Substitutions in a minibinder designed against a Corynebacterium DinB superfamily protein

Target sequence: MNTTAFITDLADRAEFSLNQIRDFTPAEFNAHPQMHPNSAAWLLWHTGREMDAQLAALSDHEEVWTAEGFQKRFGLGELGDSFGYGHSQDEARSIQIEDQQGLTEYVRATIAEVKKRADQWEKKDWEEVIDTYNGEDITRAVRVTSLLIDAIEHLAQVNYIAGCKDFG

Starting binder sequence: SRKRKNNLMLLFIIRYELRRLEKGVDPDRVYRNIARGVRNHPKEAKELVEKFRKDKTIEGNEKLIEDMEELFRQ

Modelled complex:
């Protein structure tokens, strides 16, 4: 299996996990099970943002967030325009989104963009060093694998919350 | 390792925000986002500040360096 096929399989698995998420009420979507600061809404938002920002940096293209109008649609301001790394509990709780369908569309569009870019990359592109740390090279393939694994993990968390009965 | 993972995450955050600065995003927003991303990793952030100070490839970074150094004092 070549790298493009491998990445496309991971992206398809992320999309499958996304498609398993049931409809929440807005109260459920923004609830904080066991007082955890990361709601289902936060996790889904973060999932899209972390894929979108990291992928755009690899190809110097405009993020789906802005190019497809999601930034304006959600209107989350400066905190929502970031991607959630380093959020305090209050900052994470301030991410509240009633539009689950819109967030689902955003994440789906971002996964589609990953697949589109993966289809354009050849062996030499996948092997390109895009970052270094202490002389250790990080390739495009490693970065794309990481952003998809992170997405799959977060989507699993959302699906776990979806199975809860008494969270709010 | 955890230190390696943290450094790669911080590197990405800083490079991402500096690119937004180049595209005309308000510097105060850029600085706040960087400060947020590094506040739990002061040793790693200090290492990156020294890299930027030596590199000189980032124009207008003196305020960023000062703000990051202030965060280290916490």
């Amino acid at each position: 299996m070549n790298t493009t096929a491998f990445i496309t399989d991971l992206a398809d698995r992320a999309e499958f996990s996304l498609n398993q998420i049931r409809d929440f009420t807005p109260a459920e979507f923004n609830a904080h099970p066991q007082m955890h600061p990361n709601s289902a809404a936060w996790l889904l938002w973060h999932t899209g943002r972390e894929m979108d920002a990291q992928l755009a940096a690899l190809s110097d293209h405009e993020e789906v967030w802005t190019a497809e109008g999601f930034q304006k649609r959600f209107g989350l301001g400066e905190l929502g325009d970031s991607f959630g790394y380093g959020h305090s509990q209050d900052e994470a709780r301030s991410i509240q989104i009633e539009d689950q369908q819109g967030l689902t569309e955003y994440v789906r569009a971002t996964i589609a963009e990953v697949k589109k870019r993966a289809d354009q990359w050849e062996k030499k592109d996948w092997e390109e060093v895009i970052d270094t740390y202490n002389g250790e090279d990080i390739t495009r393939a490693v970065r794309v694998t990481s952003l998809l694994i992170d997405a799959i993990e977060h989507l699993a968390q959302v699906n776990y919350i979806a199975g809860c009965k008494d969270f709010g | 390792s955890r230190k390696r993972k943290n450094n790669l995450m911080l590197l990405f955050i800083i490079r991402y925000e500096l690119r937004r600065l180049e595209k005309g995003v308000d510097p105060d927003r850029v600085y706040r986002n960087i400060a947020r991303g590094v506040r739990n990793h002061p040793k790693e952030a200090k290492e990156l500040v020294e890299k930027f100070r030596k590199d000189k490839t980032i124009e207008g970074n003196e305020k960023l360096i000062e703000d990051m150094e202030e965060l280290f004092r916490q």

The site on this DinB superfamily protein combined helical residues, including Ala53 and Gln54, with a loop bearing Phe83 and Tyr85 and a strand bearing Tyr133. Several acidic side chains lay around them. Helix 1 of the 74-residue binder crossed these surfaces, while helix 2 faced target Glu78, Leu79, Gly86 and Glu91. All structures and binding effects described here were inferred by computation, not observed. Each variant was made from the best design so far and compared with it, and all substitutions were in the binder.

(1) Leucine 8 was changed to isoleucine and arginine 36 to methionine. Leu8 had packed against target Tyr133 and Ile138, and Arg36 against target Leu79 and Gly86, with a salt bridge to Glu91. The variant ranked about level with the starting design, which was retained. Ile8 kept the same partners, while Met36 lost the bridge but added target His87, possibly trading charge pairing for packing.

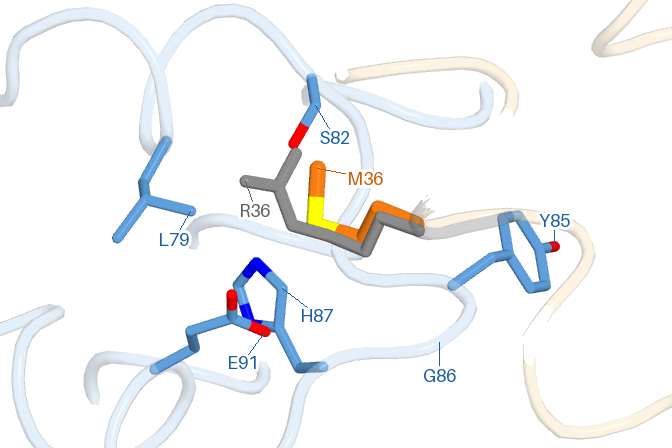
Arginine 36 to methionine near target Leu79, Gly86, His87 and Glu91, with the old side chain gray, the new one orange and target residues blue. These views use one predicted model apiece and draw its polar contacts as dashes; the text follows the consensus of the predictions, so the two can differ.

(2) Lysine 3, which grazed target Tyr133, became alanine, and phenylalanine 12, which lay against target Ala53, Gln54 and Phe83, became histidine. The variant ranked far lower. No reliable binding arrangement emerged. A polar ring may have suited this largely nonpolar patch poorly, although the substitutions were not separated.

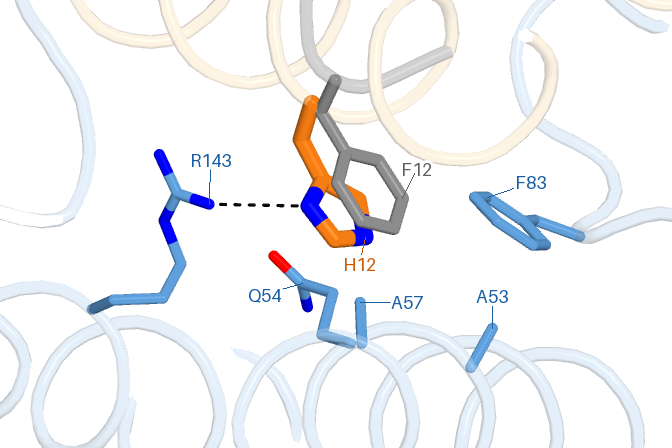
Phenylalanine 12 to histidine, with target Ala53, Gln54 and Phe83.

(3) Arginine 15, salt-bridged to target Asp131, was changed to lysine, and arginine 29, resting against target Glu78, to glutamate. This variant was predicted to bind more tightly and became the best design so far. Lys15 preserved the bridge, while Glu29 stayed against Glu78 despite their like charges. These contacts did not explain the gain.

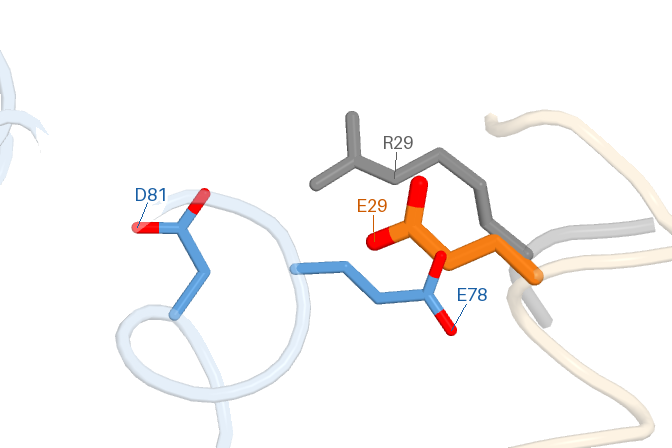
Arginine 29 to glutamate, with target Glu78 and Asp81.

(4) Lysine 5 to tyrosine was combined with arginine 36 to tryptophan. Lys5 had paired with target Asp150, and Arg36 with target Glu91 while also touching Leu79 and Gly86. The result was greatly inferior by the score, and the binder could not be placed with confidence. The loss of positive charge near target acids, or the bulk of the new rings, may have been responsible.

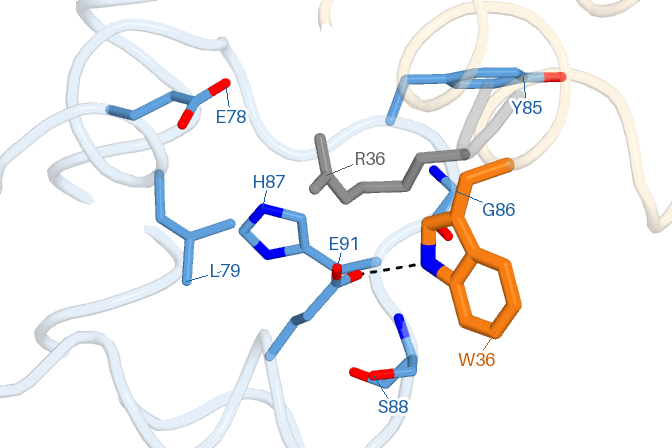
Arginine 36 to tryptophan, with target Leu79, Gly86 and Glu91.

(5) Glutamate 29, adjoining target Glu78, became alanine, and arginine 39 became asparagine. Arg39 had hydrogen-bonded to the backbone of target Gly86 and formed a salt bridge with Glu91. Weaker binding was predicted. Ala29 only brushed Glu78, and Asn39 had no stable partner. Relieving the like-charge contact apparently could not offset losing the long, charged arginine.

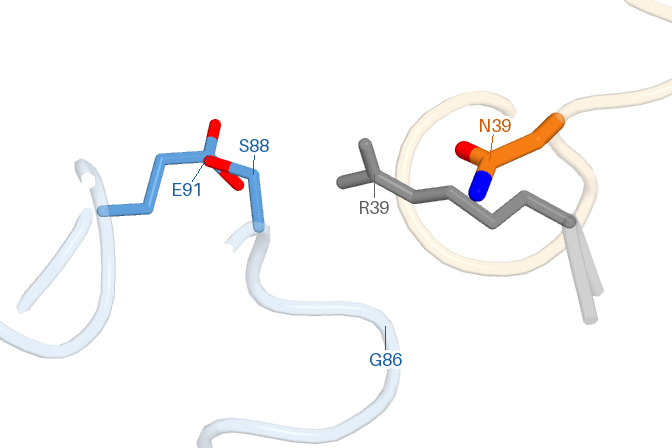
Arginine 39 to asparagine, with target Gly86, Ser88 and Glu91.

(6) Asparagine 6 was changed to aspartate and glycine 37 to alanine, at positions that had both lightly touched target Tyr85. The variant ranked higher, and both substitutions were carried forward. Asp6 made a backbone hydrogen bond with Tyr85, while Ala37 remained in slight contact. The new bond or alanine's greater helix propensity could have contributed.

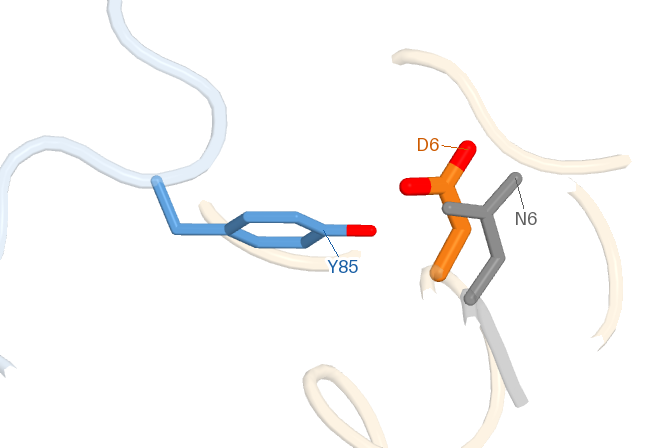
Asparagine 6 to aspartate, with target Tyr85.

(7) Arginine 36 to methionine was paired with alanine 37 to glutamate. Arg36 had contacted target Leu79, Gly86 and Glu91, and Ala37 had skimmed Tyr85. The variant was predicted to bind much more weakly. Met36 packed against target Leu79, His87 and Glu91 without a salt bridge. Glu37 touched target Phe83 and hydrogen-bonded to Ser82 and the backbone from Phe83 to Gly86. Because Met36 had been tolerated in variant 1, the cost of burying a carboxylate against this loop was the likelier cause, though it was not isolated.

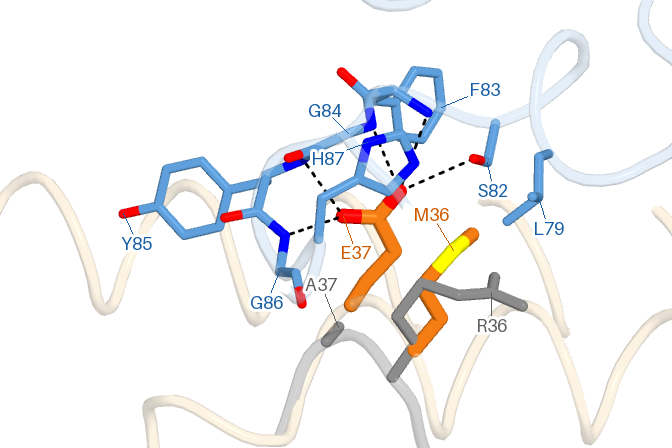
Arginine 36 to methionine and alanine 37 to glutamate, with target Leu79 and Ser82 through His87.

(8) Arginine 39, which engaged target Gly86 and Glu91, was changed to histidine alone. The variant proved inferior by the score. Like asparagine before it, His39 made no lasting target contact, suggesting that the position needed arginine's reach and charge.

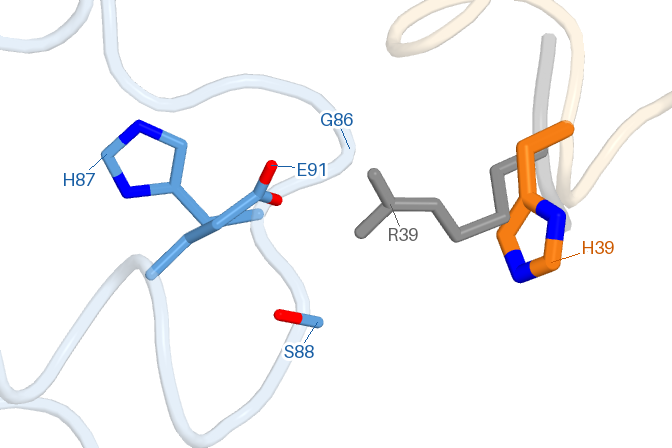
Arginine 39 to histidine, with target Gly86, His87, Ser88 and Glu91.

(9) Leucine 10, which had no consistent target contact, became tyrosine. The substitution ranked lower, even though Tyr10 now packed against target Tyr85. The added contact did not account for this, but the larger ring may have disturbed neighboring binder residues.

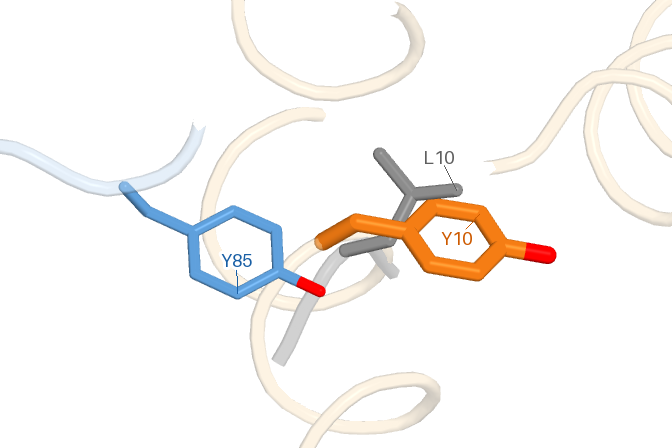
Leucine 10 to tyrosine, with target Tyr85.

(10) Phenylalanine 12, now seated on target Ala53, Gln54 and Ala57, became isoleucine, and glutamate 29, beside target Glu78, reverted to arginine. Much weaker binding was predicted. Ile12 contacted target Gln54 and Arg143 but neither alanine, and Arg29 paired with target Asp81. Elsewhere, binder Lys15, Arg19 and Lys23 gained contacts with target Asp131, Ala57 and Asp60, respectively. These additions may have failed to replace the broad aromatic face, although the reversion could also have cost something.

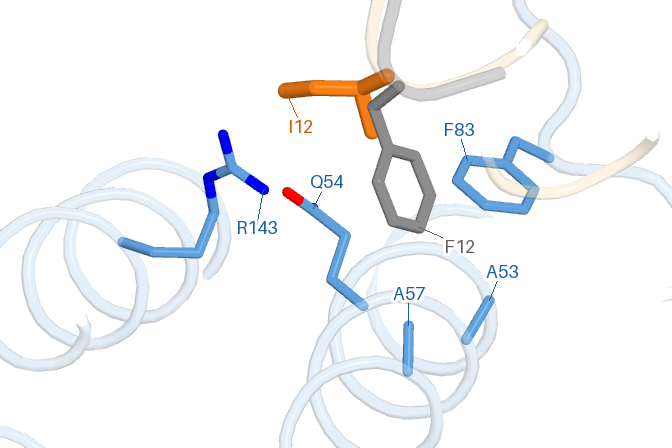
Phenylalanine 12 to isoleucine, with target Ala53, Gln54, Ala57 and Arg143.

(11) Asparagine 61, in helix 4 and without a steady target partner, was changed to alanine. This variant ranked far higher and became the best design so far. Ala61 also lacked a target partner, but binder Arg19 gained a salt bridge to target Asp60, and binder Gln74 a backbone hydrogen bond with target Asn134. The effect was presumably indirect, perhaps through stabilization of the binder's helix.

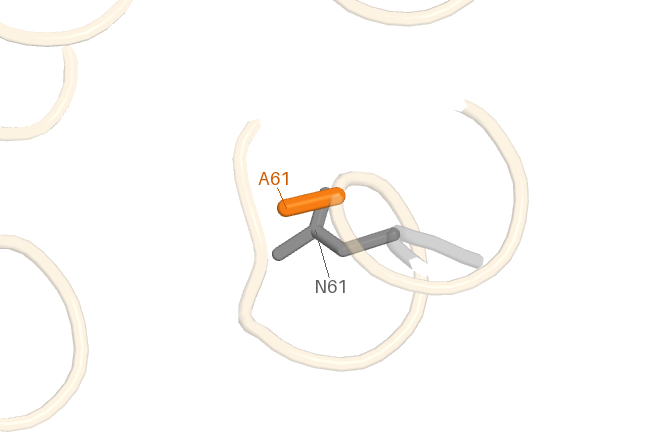
Asparagine 61 to alanine, with no target residue near enough to draw.

(12) Lysine 5, bridging target Asp150 and Glu153, became arginine, and phenylalanine 72, against target Tyr133, became methionine. Predicted binding was essentially unchanged, and neither substitution was kept. Both new residues retained the same partners, consistent with conserved charge at one position and nonpolar character at the other.

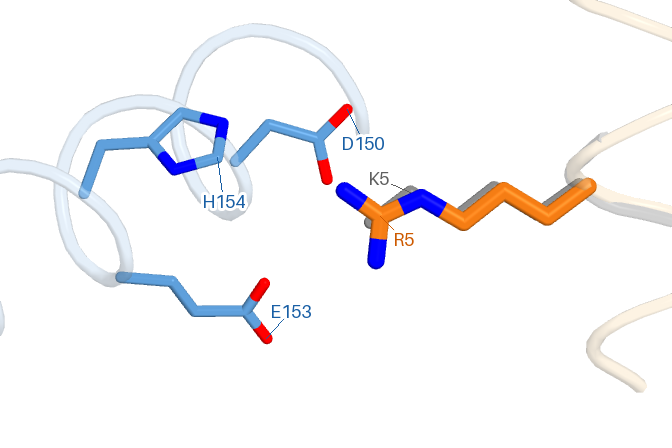
Lysine 5 to arginine, with target Asp150, Glu153 and His154.

(13) Leucine 8, packed against target Tyr133 and Ile138, was changed to glycine. The variant was predicted to bind more weakly. Gly8 scarcely reached Tyr133, and the bonds from binder Arg19 to target Asp60 and binder Gln74 to target Asn134 disappeared. Glycine probably left a hydrophobic gap and may have loosened helix 1.

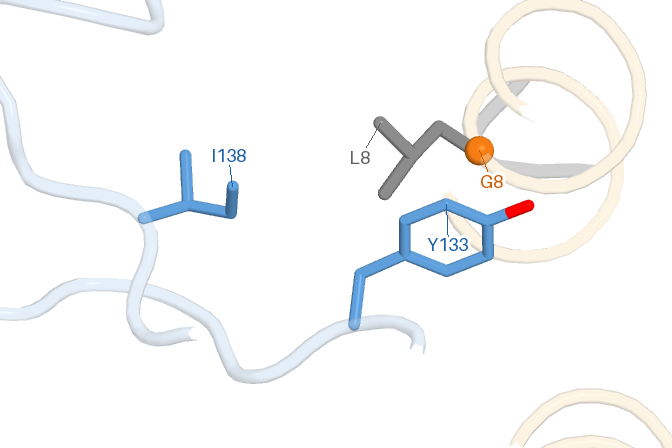
Leucine 8 to glycine, with target Tyr133 and Ile138.

(14) Phenylalanine 12, covering target Ala53, Gln54 and Ala57, was changed to serine alone. It ranked lower. Ser12 made only glancing contact with target Gln54 and Arg143. Together with the histidine and isoleucine variants, this suggested a preference for a large nonpolar ring.

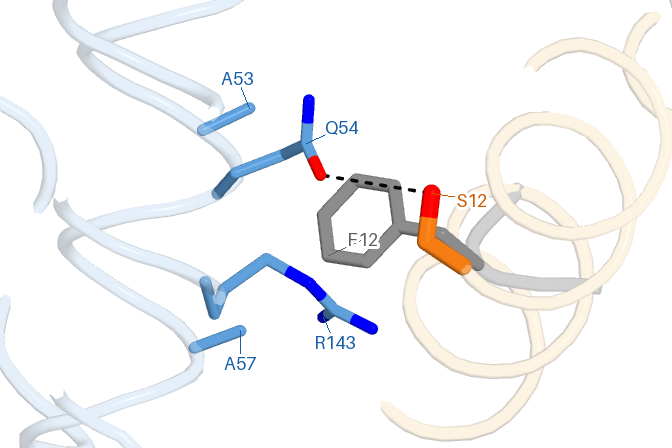
Phenylalanine 12 to serine, with target Ala53, Gln54, Ala57 and Arg143.

(15) Arginine 19, salt-bridged to target Asp60, became lysine. The two designs were comparable by the score, and Arg19 was retained. Lys19 held no steady contact, so the bridge appeared dispensable and was unlikely to explain the gain in variant 11.

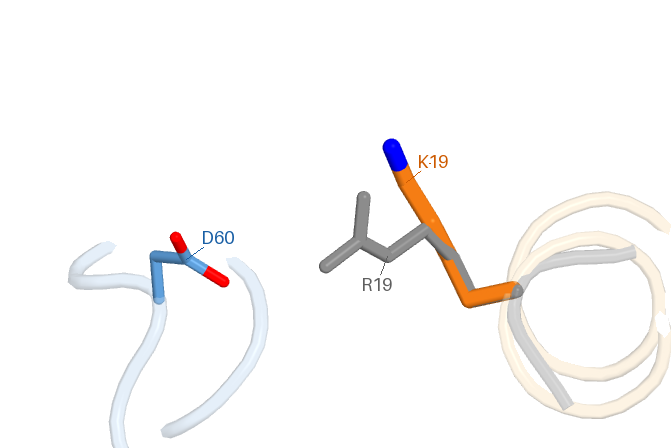
Arginine 19 to lysine, with target Asp60.

(16) Lysine 15 was changed to tyrosine and arginine 32 to isoleucine. They had formed salt bridges with target Asp131 and Glu78, respectively. The variant was inferior by the score. Tyr15 was only marginally in contact with Asp131, and Ile32 had no stable partner. Losing either charge pair, or both, could have explained the decline.

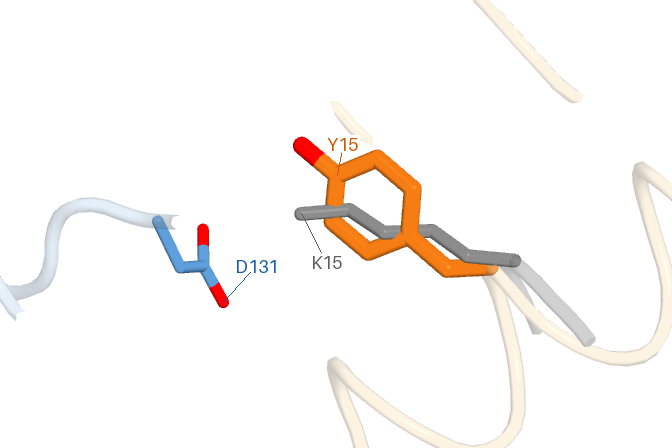
Lysine 15 to tyrosine, with target Asp131.

(17) Aspartate 28, in helix 2 and without regular target contact, became glutamate. The ranking hardly moved, and the substitution was not adopted. Glu28 likewise stayed clear of the target, so lengthening the side chain at constant charge probably mattered little.

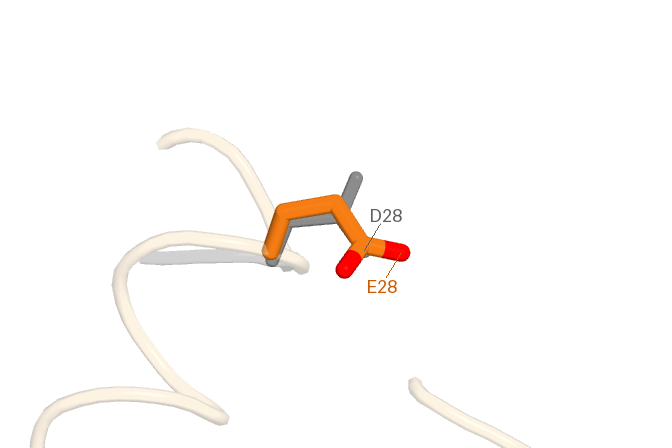
Aspartate 28 to glutamate, with no target residue near enough to draw.

(18) Arginine 32, paired with target Glu78, became histidine, and arginine 39, bonded to target Gly86 and Glu91, became leucine. Binding was predicted to be far weaker. His32 merely grazed Glu91, as Leu39 did Gly86. Binder Arg36 gained packing against target Glu91 but left Leu79, and binder Leu8 lost target Ile138. Removing both arginines probably loosened helix 2 from its acidic partners and shifted the binder.

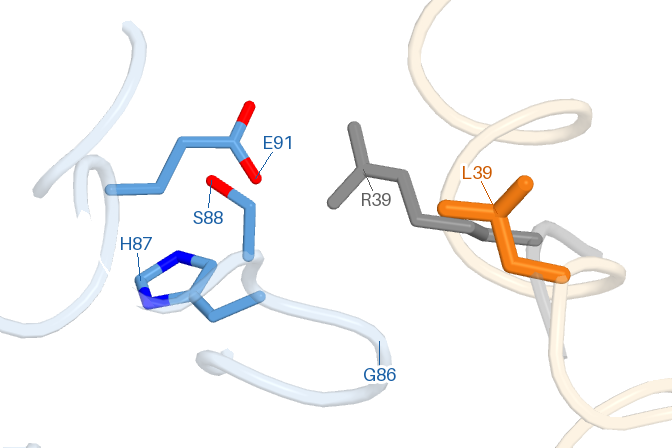
Arginine 39 to leucine, with target Gly86, His87, Ser88 and Glu91.

Variant 11 was the best design overall, ranking far above the start with a confidently predicted interface. It carried asparagine 6 to aspartate, arginine 15 to lysine, arginine 29 to glutamate, glycine 37 to alanine and asparagine 61 to alanine.

Final binder sequence: SRKRKDNLMLLFIIKYELRRLEKGVDPDEVYRNIARAVRNHPKEAKELVEKFRKDKTIEGAEKLIEDMEELFRQ

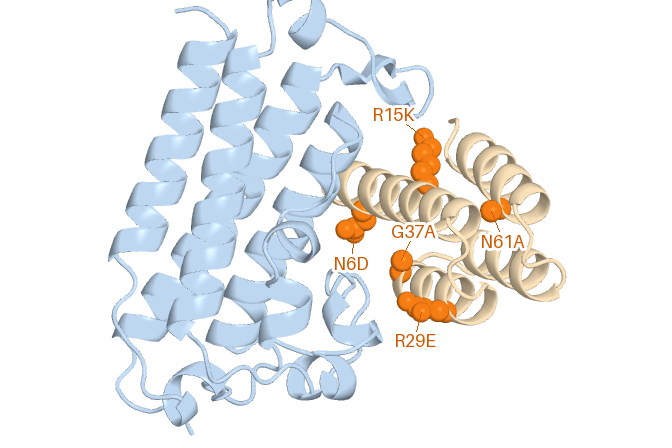
The final complex, with the target pale blue, the binder pale orange and side chains differing from the start as orange spheres.

The predictions favored a nonpolar center on binder helix 1, with phenylalanine at position 12 over target Ala53, Gln54 and Ala57, and a branched hydrophobic residue at position 8 against target Tyr133 and Ile138. Binder Met9, Ile13 and Tyr16 extended this surface to target Tyr85 and Phe83 but were never varied. Around the center, long basic side chains were favored, most clearly arginine at position 39 for target Gly86 and Glu91. Paired substitutions gave less direct support to positive charge at positions 5, 15 and 32, facing target Asp150 and Glu153, Asp131, and Glu78, respectively. The salt bridges from positions 19 and 36 appeared less important.

The predictions also favored alanine at position 61, away from the target, and the combination of Asp6 with a small Ala37 beside target Tyr85. They argued against shrinking positions 8 and 12, removing Arg39 or placing tyrosine at position 10 and, less certainly, against glutamate at position 37 or bulky rings at positions 5 and 36.